The target was a helix-turn-helix domain-containing protein from Mitsuokella, possibly just one domain of it. The site comprised a helix near the N-terminus, the loop after it and parts of neighboring helices. All structures and outcomes here were computed, and none was measured in a laboratory.

Target sequence: MEINVVAVRLAMANKGMTLTQLAKKAHISQQTACRYVTHGGNGSAPTFYKIGKALGVEPSSLVLVRQ

Starting nanobody sequence: QVQLQESGGGLVMTGGSLRLSCAVSGRTLNLDIVAWFRQAPGKEREFVSGMLVSTGVAYSADSVKDRFTISRDKTKNTVYLQMNSLKPEDTAVYYCAAVLEFRDDDGDLRFGPPYWGQGTQVTVSS

Predicted complex (target, then binder):
Amino acid sequence: MEINVVAVRLAMANKGMTLTQLAKKAHISQQTACRYVTHGGNGSAPTFYKIGKALGVEPSSLVLVRQ
Amino acid sequence: QVQLQESGGGLVMTGGSLRLSCAVSGRTLNLDIVAWFRQAPGKEREFVSGMLVSTGVAYSADSVKDRFTISRDKTKNTVYLQMNSLKPEDTAVYYCAAVLEFRDDDGDLRFGPPYWGQGTQVTVSS
Repeated sequence: MEINVVAVRLAMANKGMTLTQLAKKAHISQQTACRYVTHGGNGSAPTFYKIGKALGVEPSSLVLVRQ
Repeated sequence: QVQLQESGGGLVMTGGSLRLSCAVSGRTLNLDIVAWFRQAPGKEREFVSGMLVSTGVAYSADSVKDRFTISRDKTKNTVYLQMNSLKPEDTAVYYCAAVLEFRDDDGDLRFGPPYWGQGTQVTVSS
């Protein structure tokens, strides 16, 4: 599953949430939060679920839709 | 302050093509994202396609990924949405949105609330 960095950043913008606040609320490391917000790449279903719950969006909306 | 001006909407037959433009002006130094949304009557505004300004990496909603392409002319500060193989369900007002990137006092990364354009109508007839 590839990370849709635009979707993650847009959801953060809508919530007014910082990178550190996201990491804390999602119960993930700062390094993991940074990867989803800035670097992209492959993500995991559990982490998408945690980030989606923290941002109040469906986890599927944070996944890059093919290809 | 950032201002967005959409253009290029209109009436087109099913199967046709349109190219939308979004001119971004104002204080654009921290511009992070330019994205297209659309809103059909009685529906919520939905994401169509977006781009990270710094890398040019583009993301699209599943419903349009094979038909719509987002691109940027960085010399003109203009973002385009090329819409091909248009269908009646693509009928909507299309909005351009922009998000700025900020660092707070501790260097923590945050994003400002989106700026929105006024929208451009796209109508796809059968």

Numbering ran sequentially along each chain, rather than by an antibody scheme. Each step made replacements in the reference, the best design so far. Below, replaced residues are the nanobody's and the residues they touch are the target's.

Step 1 was p.Tyr59Leu/p.Asp108Pro/p.Leu109Gln. Tyr59 in CDR2 had rested on Asn4, Val5, Val6 and Leu64. In CDR3, Asp108 had hydrogen-bonded to Thr18 and Thr20, and Leu109 had lain against Leu19, pairing backbone to backbone. The variant was predicted to bind worse and was dropped. Leu59 kept only Asn4 and Val6, Pro108 lost its hold, and Gln109 merely grazed Thr18. Proline cannot make aspartate's side-chain hydrogen bonds, which probably helped unseat the loop.

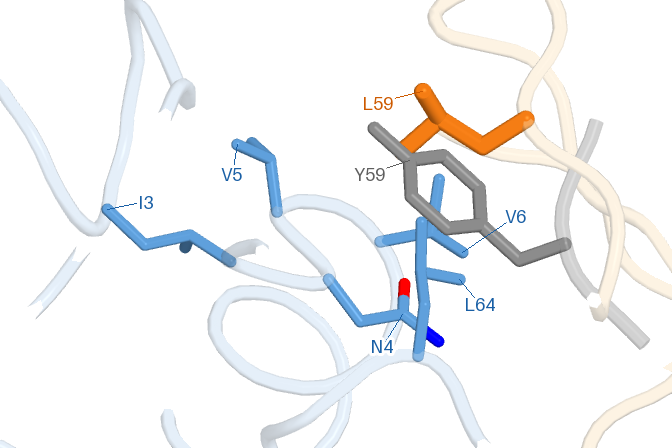
The p.Tyr59Leu replacement near target Asn4, Val5, Val6 and Leu64, with the old side chain gray, the new one orange and target residues blue. These views use one predicted model apiece and draw its polar contacts as dashes; some don't hold up in repeat predictions, and the text doesn't count them.

Step 2, p.Leu29Gly/p.Val57Ser/p.Pro113Lys, involved two residues without steady contacts and a CDR3 proline that brushed Ala13. Predicted binding was essentially unchanged, and the reference stayed. Lys113 only skimmed Ala13 and Asn14 while Tyr59 lost Val5, so the changes seemed peripheral.

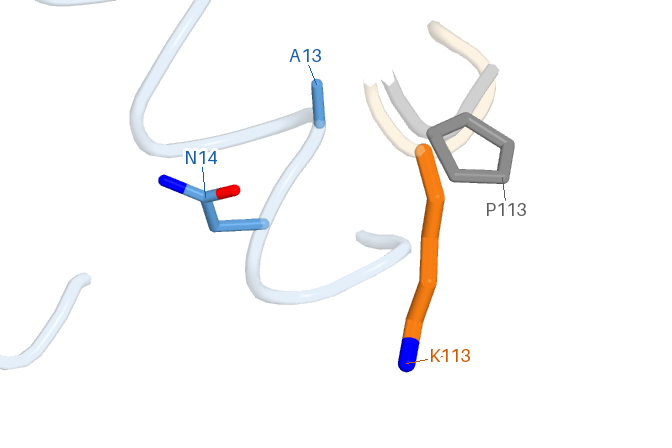
The p.Pro113Lys replacement beside target Ala13 and Asn14.

In step 3 came p.Ile33Val/p.Tyr59Ile/p.Phe111Tyr. Besides Tyr59, this changed Ile33 in CDR1, which touched Val6 and Arg9, and Phe111 in CDR3, nestled among Arg9, Met12, Ala13 and Val37. The variant was predicted to bind about equally well and was not kept. Val33 and Tyr111 retained those partners, and Tyr111 added a hydrogen bond to Arg9. That perhaps offset Ile59 reaching only Leu64.

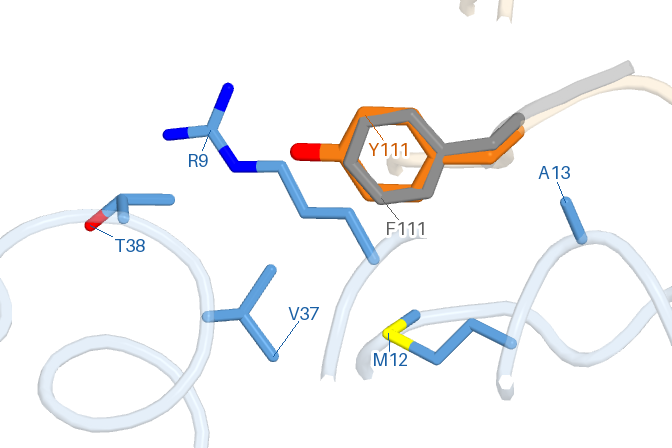
The p.Phe111Tyr replacement among target Arg9, Met12, Ala13 and Val37.

Step 4, p.Asp32Asn/p.Phe111Gly, altered that same ring and the CDR1 aspartate salt-bridged to Arg9. The pair was predicted to destabilize the complex and was discarded. Asn32 still hydrogen-bonded to Arg9, and nanobody Glu101 took over the salt bridge, but Gly111 scarcely reached Ala13. Uncovering this largely nonpolar patch was a likely cost.

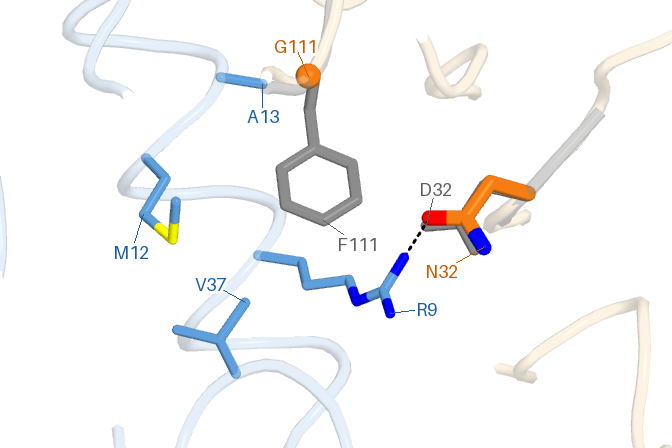
The p.Phe111Gly and p.Asp32Asn replacements with target Arg9, Met12, Ala13 and Val37.

Step 5 tried p.Ile33Met/p.Phe111Trp, two residues that both leaned on Arg9. Worse binding was predicted, so the reference stood. Met33 added Leu10 and Trp111 kept all the ring's partners, leaving the result unexplained by contacts.

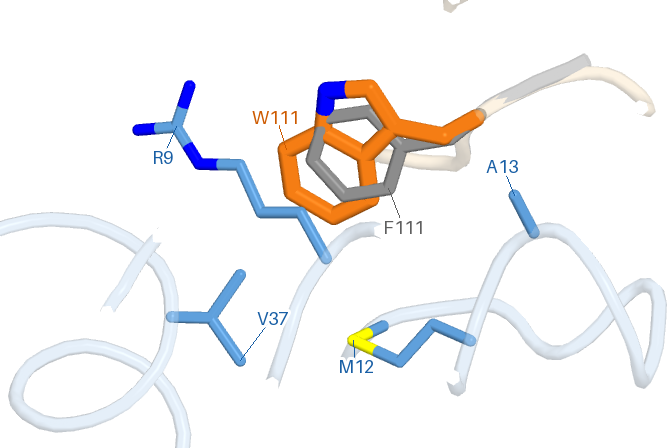
The p.Phe111Trp replacement among target Arg9, Met12, Ala13 and Val37.

Step 6 combined p.Gly50Tyr/p.Val99Asp/p.Asp108Arg. Gly50 in CDR2 had grazed Val6, Val99 in CDR3 had rested on Ala13, and Asp108 had held Thr18 and Thr20. The set was predicted to destabilize the complex severely and was abandoned. No reliable binding arrangement emerged. Crowding at 50, charge against a nonpolar surface at 99 and charge reversal at 108 were all plausible causes.

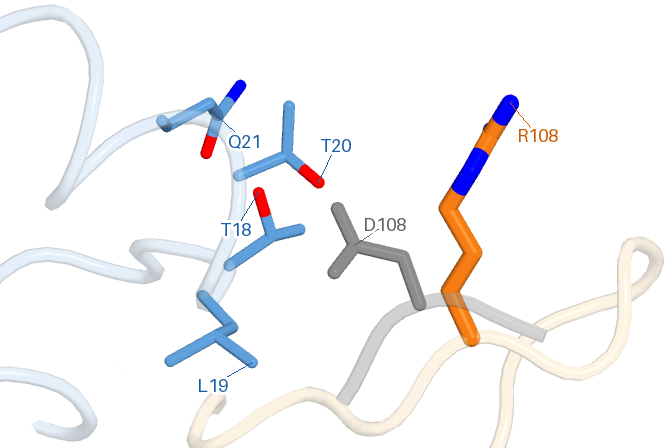
The p.Asp108Arg replacement near target Thr18, Leu19, Thr20 and Gln21.

Step 7 was p.Leu52Pro/p.Leu109Met/p.Phe111Leu. Leu52 in CDR2 had covered Val5, Val6 and Arg9, while Leu109 sat on Leu19 and Phe111 in its patch. This design was predicted to bind worse and was set aside. Pro52 only brushed Val6, and Leu111 fell short of Val37. Met109 kept the backbone bond but shifted its side chain to Val37. Thinner nonpolar packing probably contributed.

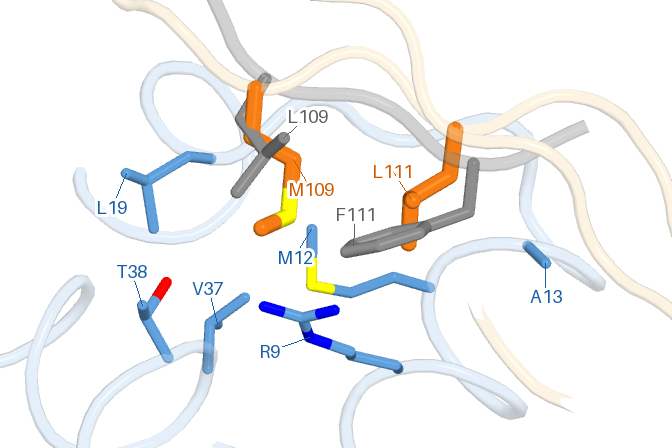
The p.Phe111Leu and p.Leu109Met replacements near target Arg9, Met12, Ala13, Leu19 and Val37.

With p.Asp32Gln/p.Asp108Gln, step 8 exchanged the aspartates that held Arg9 and the threonine pair. The prediction was for much worse binding, and neither was kept. Gln32 hardly met Arg9, though Glu101 again bridged to it. Gln108 bonded only to Thr20, and Leu109 lost its backbone bond. The longer, neutral side chains apparently fitted these polar sites poorly.

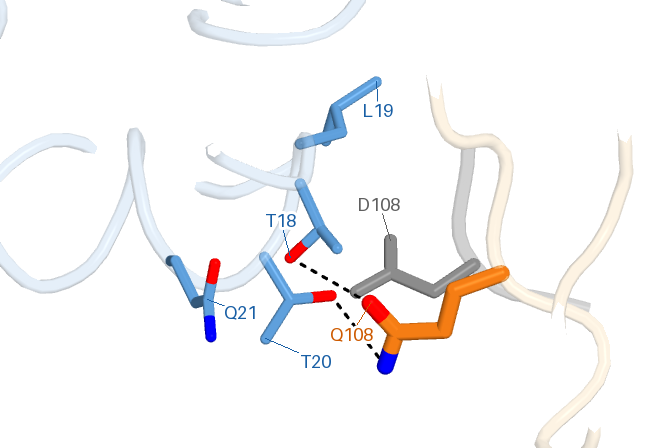
The p.Asp108Gln replacement near target Thr18, Leu19, Thr20 and Gln21.

Step 9, p.Val57Ser/p.Ala58Thr/p.Pro113Phe, changed two CDR2 residues lacking steady contacts and the proline skimming Ala13. It was predicted to stabilize the complex and became the reference. Ser57 and Thr58 stayed clear of the target, while Phe113 settled against Asn14. The ring may have supplied packing that proline and lysine had not, though its effect was not isolated.

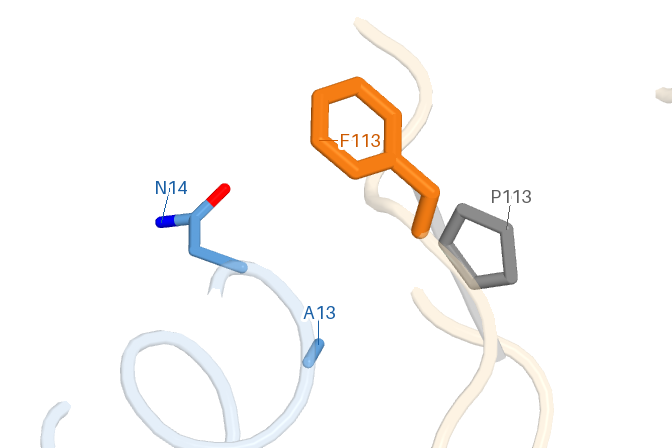
The p.Pro113Phe replacement beside target Ala13 and Asn14.

Step 10 introduced p.Leu31Val/p.Asp105Ser/p.Arg110Ile. Of these, only Arg110 in CDR3 had a steady partner, Thr18. The variant was predicted to bind far worse and was dropped. Ile110 touched Gly16 and Thr18, and Val99 gained Leu10, but Phe113 left Asn14. These small shifts hardly explained so large a decline, although CDR3 may have changed shape.

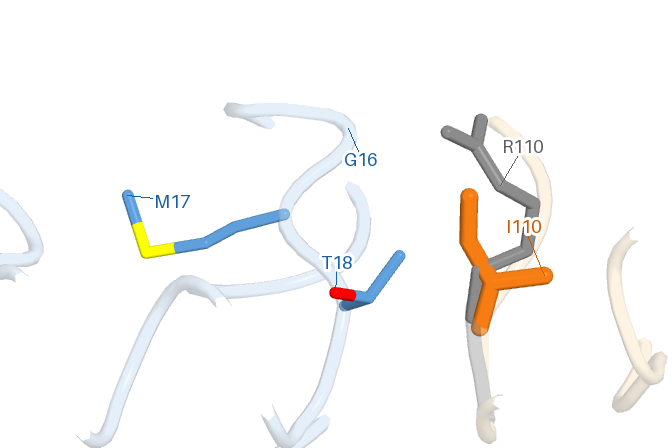
The p.Arg110Ile replacement beside target Gly16, Met17 and Thr18.

Step 11, p.Asp32Glu/p.Asp108Asn/p.Phe111Pro, addressed the Arg9 salt bridge, the threonine hydrogen bonds and the ring's patch together. Strong destabilization was predicted, and the reference held. The nanobody could not be placed with confidence, perhaps because three anchors were disturbed at once.

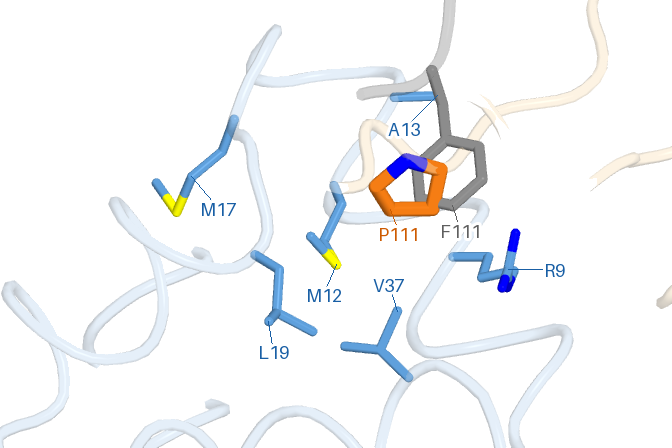
The p.Phe111Pro replacement near target Arg9, Met12, Ala13, Met17, Leu19 and Val37.

Step 12 was p.Gly112Lys/p.Pro114Gly, both in CDR3. Gly112 had grazed Ala13, and Pro114 had lain on Leu10, Ala13 and Asn14. The pair was predicted to bind better and was carried forward. Lys112 still only grazed Ala13, and Gly114 made no steady contact. Nanobody Ile33 and framework Phe47 gained target Leu10, and the Thr58 backbone bonded to target Asn4, while some other framework contacts vanished. A more flexible loop may have let the nanobody reseat.

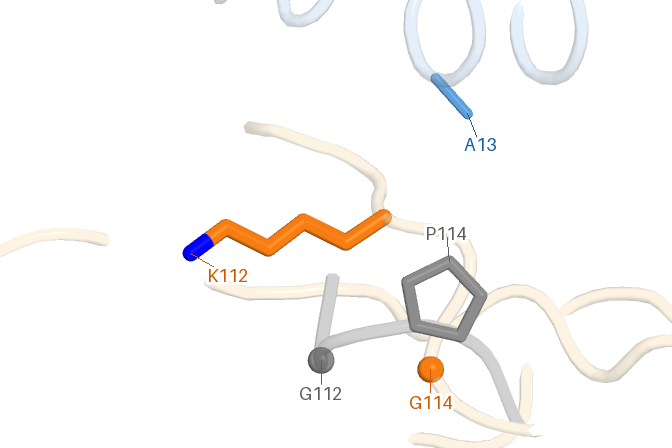
The p.Pro114Gly and p.Gly112Lys replacements near target Ala13, with the old binder laid onto the new pose.

In step 13, p.Leu31Val/p.Glu101Arg/p.Phe102Leu, only Glu101 in CDR3 had touched the target, and then just lightly at Arg9. The set was predicted to stabilize the complex and became the reference. Val31 and Leu102 made no steady contacts, Arg101 brought a like charge close to Arg9, and Thr58 lost its bond. The contacts did not account for the gain.

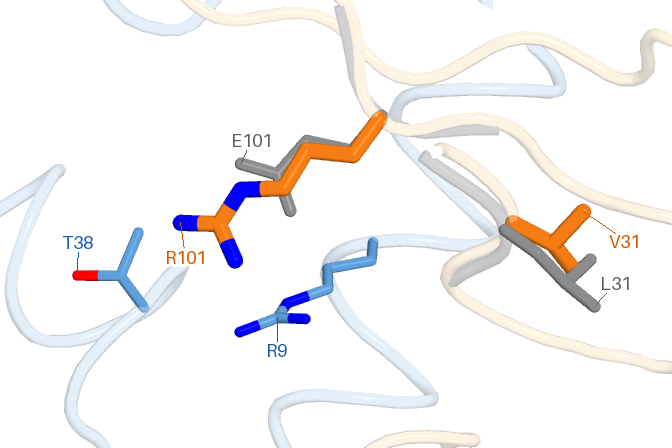
The p.Glu101Arg and p.Leu31Val replacements with target Arg9 and Thr38.

Step 14, p.Leu109Ala/p.Phe111Tyr, revisited the leucine on Leu19 and the ring among Arg9, Met12, Ala13 and Val37. Binding was predicted to be much worse, so both were discarded. Ala109 kept the backbone bond but lost the packing, and Tyr59 left Leu10. Tyr111 held its patch without the earlier hydrogen bond. Since tyrosine had been tolerated in step 3, the missing leucine was the likelier cause, though the background differed.

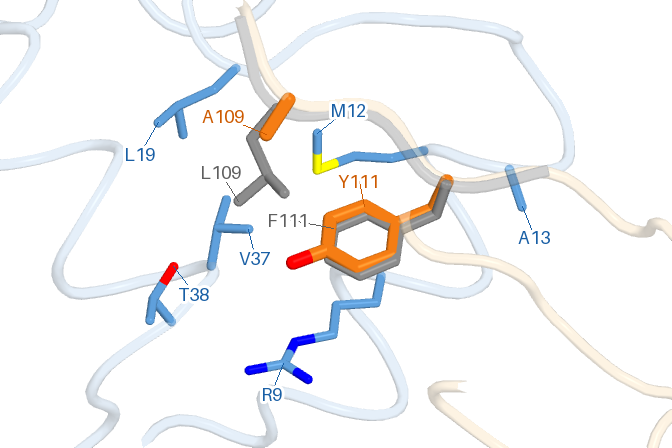
The p.Phe111Tyr and p.Leu109Ala replacements near target Arg9, Met12, Ala13, Leu19 and Val37.

Step 15 applied p.Leu52Phe/p.Tyr59Ser/p.Asp108Ser. By then Leu52 only skimmed Val5, Val6 and Arg9, Tyr59 covered Asn4, Val6, Ala7 and Leu10, and Asp108 still held both threonines. The trio was predicted to destabilize the complex and was not retained. Phe52 packed more closely, but Ser59 kept just Val6 and a hydrogen bond to Asn4, and Ser108 bonded only to Thr20. The two small serines probably gave up more than the new ring added.

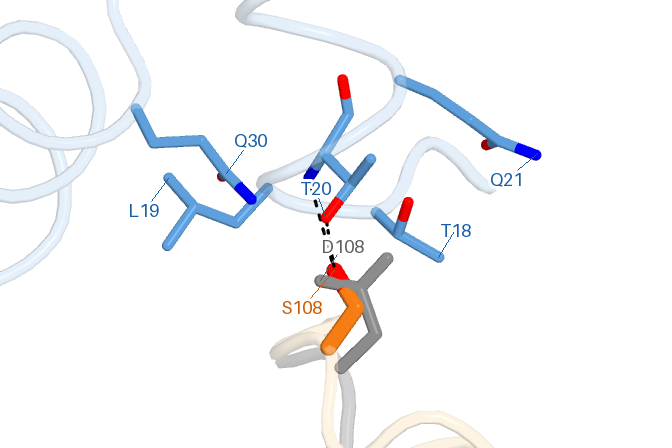
The p.Asp108Ser replacement near target Thr18, Leu19, Thr20 and Gln21.

Step 16, p.Tyr59Phe/p.Asp108Gln/p.Lys112Tyr, changed the same tyrosine and aspartate, plus the lysine brushing Ala13. It was predicted to bind far worse and was dropped. Phe59 lost Leu10, and Tyr112 added nothing. Gln108 no longer bonded to Thr18 or the Thr20 backbone, and Leu109 slipped off Leu19. As in step 8, glutamine seemed to unsettle its neighbor.

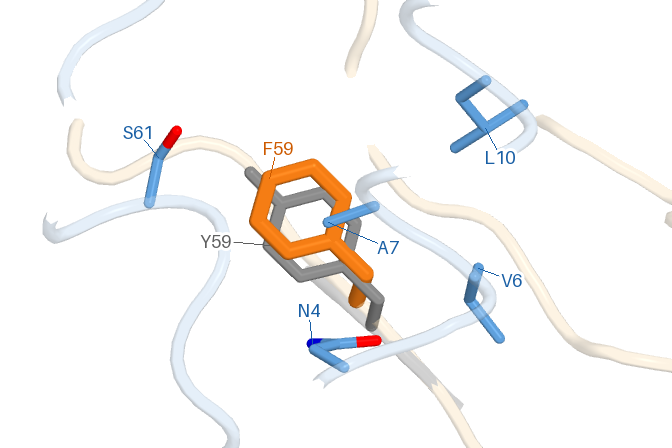
The p.Tyr59Phe replacement near target Asn4, Val6, Ala7 and Leu10.

The best design came from step 13 and included the replacements of steps 9 and 12. It was predicted to bind far better than the start, with a confidently modelled interface.

Final nanobody sequence: QVQLQESGGGLVMTGGSLRLSCAVSGRTLNVDIVAWFRQAPGKEREFVSGMLVSTGSTYSADSVKDRFTISRDKTKNTVYLQMNSLKPEDTAVYYCAAVLRLRDDDGDLRFKFGYWGQGTQVTVSS

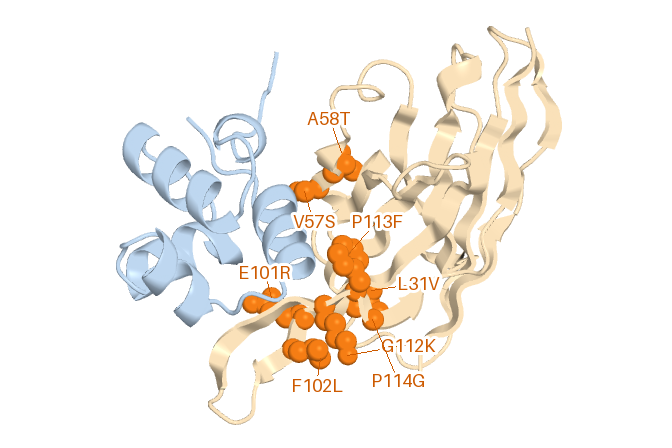
The whole final complex, with the target pale blue, the binder pale orange and side chains that differ from the start as orange spheres.

Although no replacement was tested alone, the predictions favored a consistent set of anchors. Nanobody Asp32 paired with target Arg9, and Asp108 supplied a short, charged hydrogen-bond acceptor for target Thr18 and Thr20. Leu109 provided both a backbone bond and nonpolar packing at target Leu19. Phe111 suited the patch of target Arg9, Met12, Ala13 and Val37. Ile33, Phe47, Tyr59 and Phe113 covered the target helix around Val6, Leu10 and Asn14, offering nonpolar or aromatic surface. The predictions disfavored every design that replaced Asp32, Asp108, Leu109 or Arg110, or put a nonaromatic residue or tryptophan at 111. The predicted gains came with those residues intact and with changes around them, including CDR3 positions 112 to 114.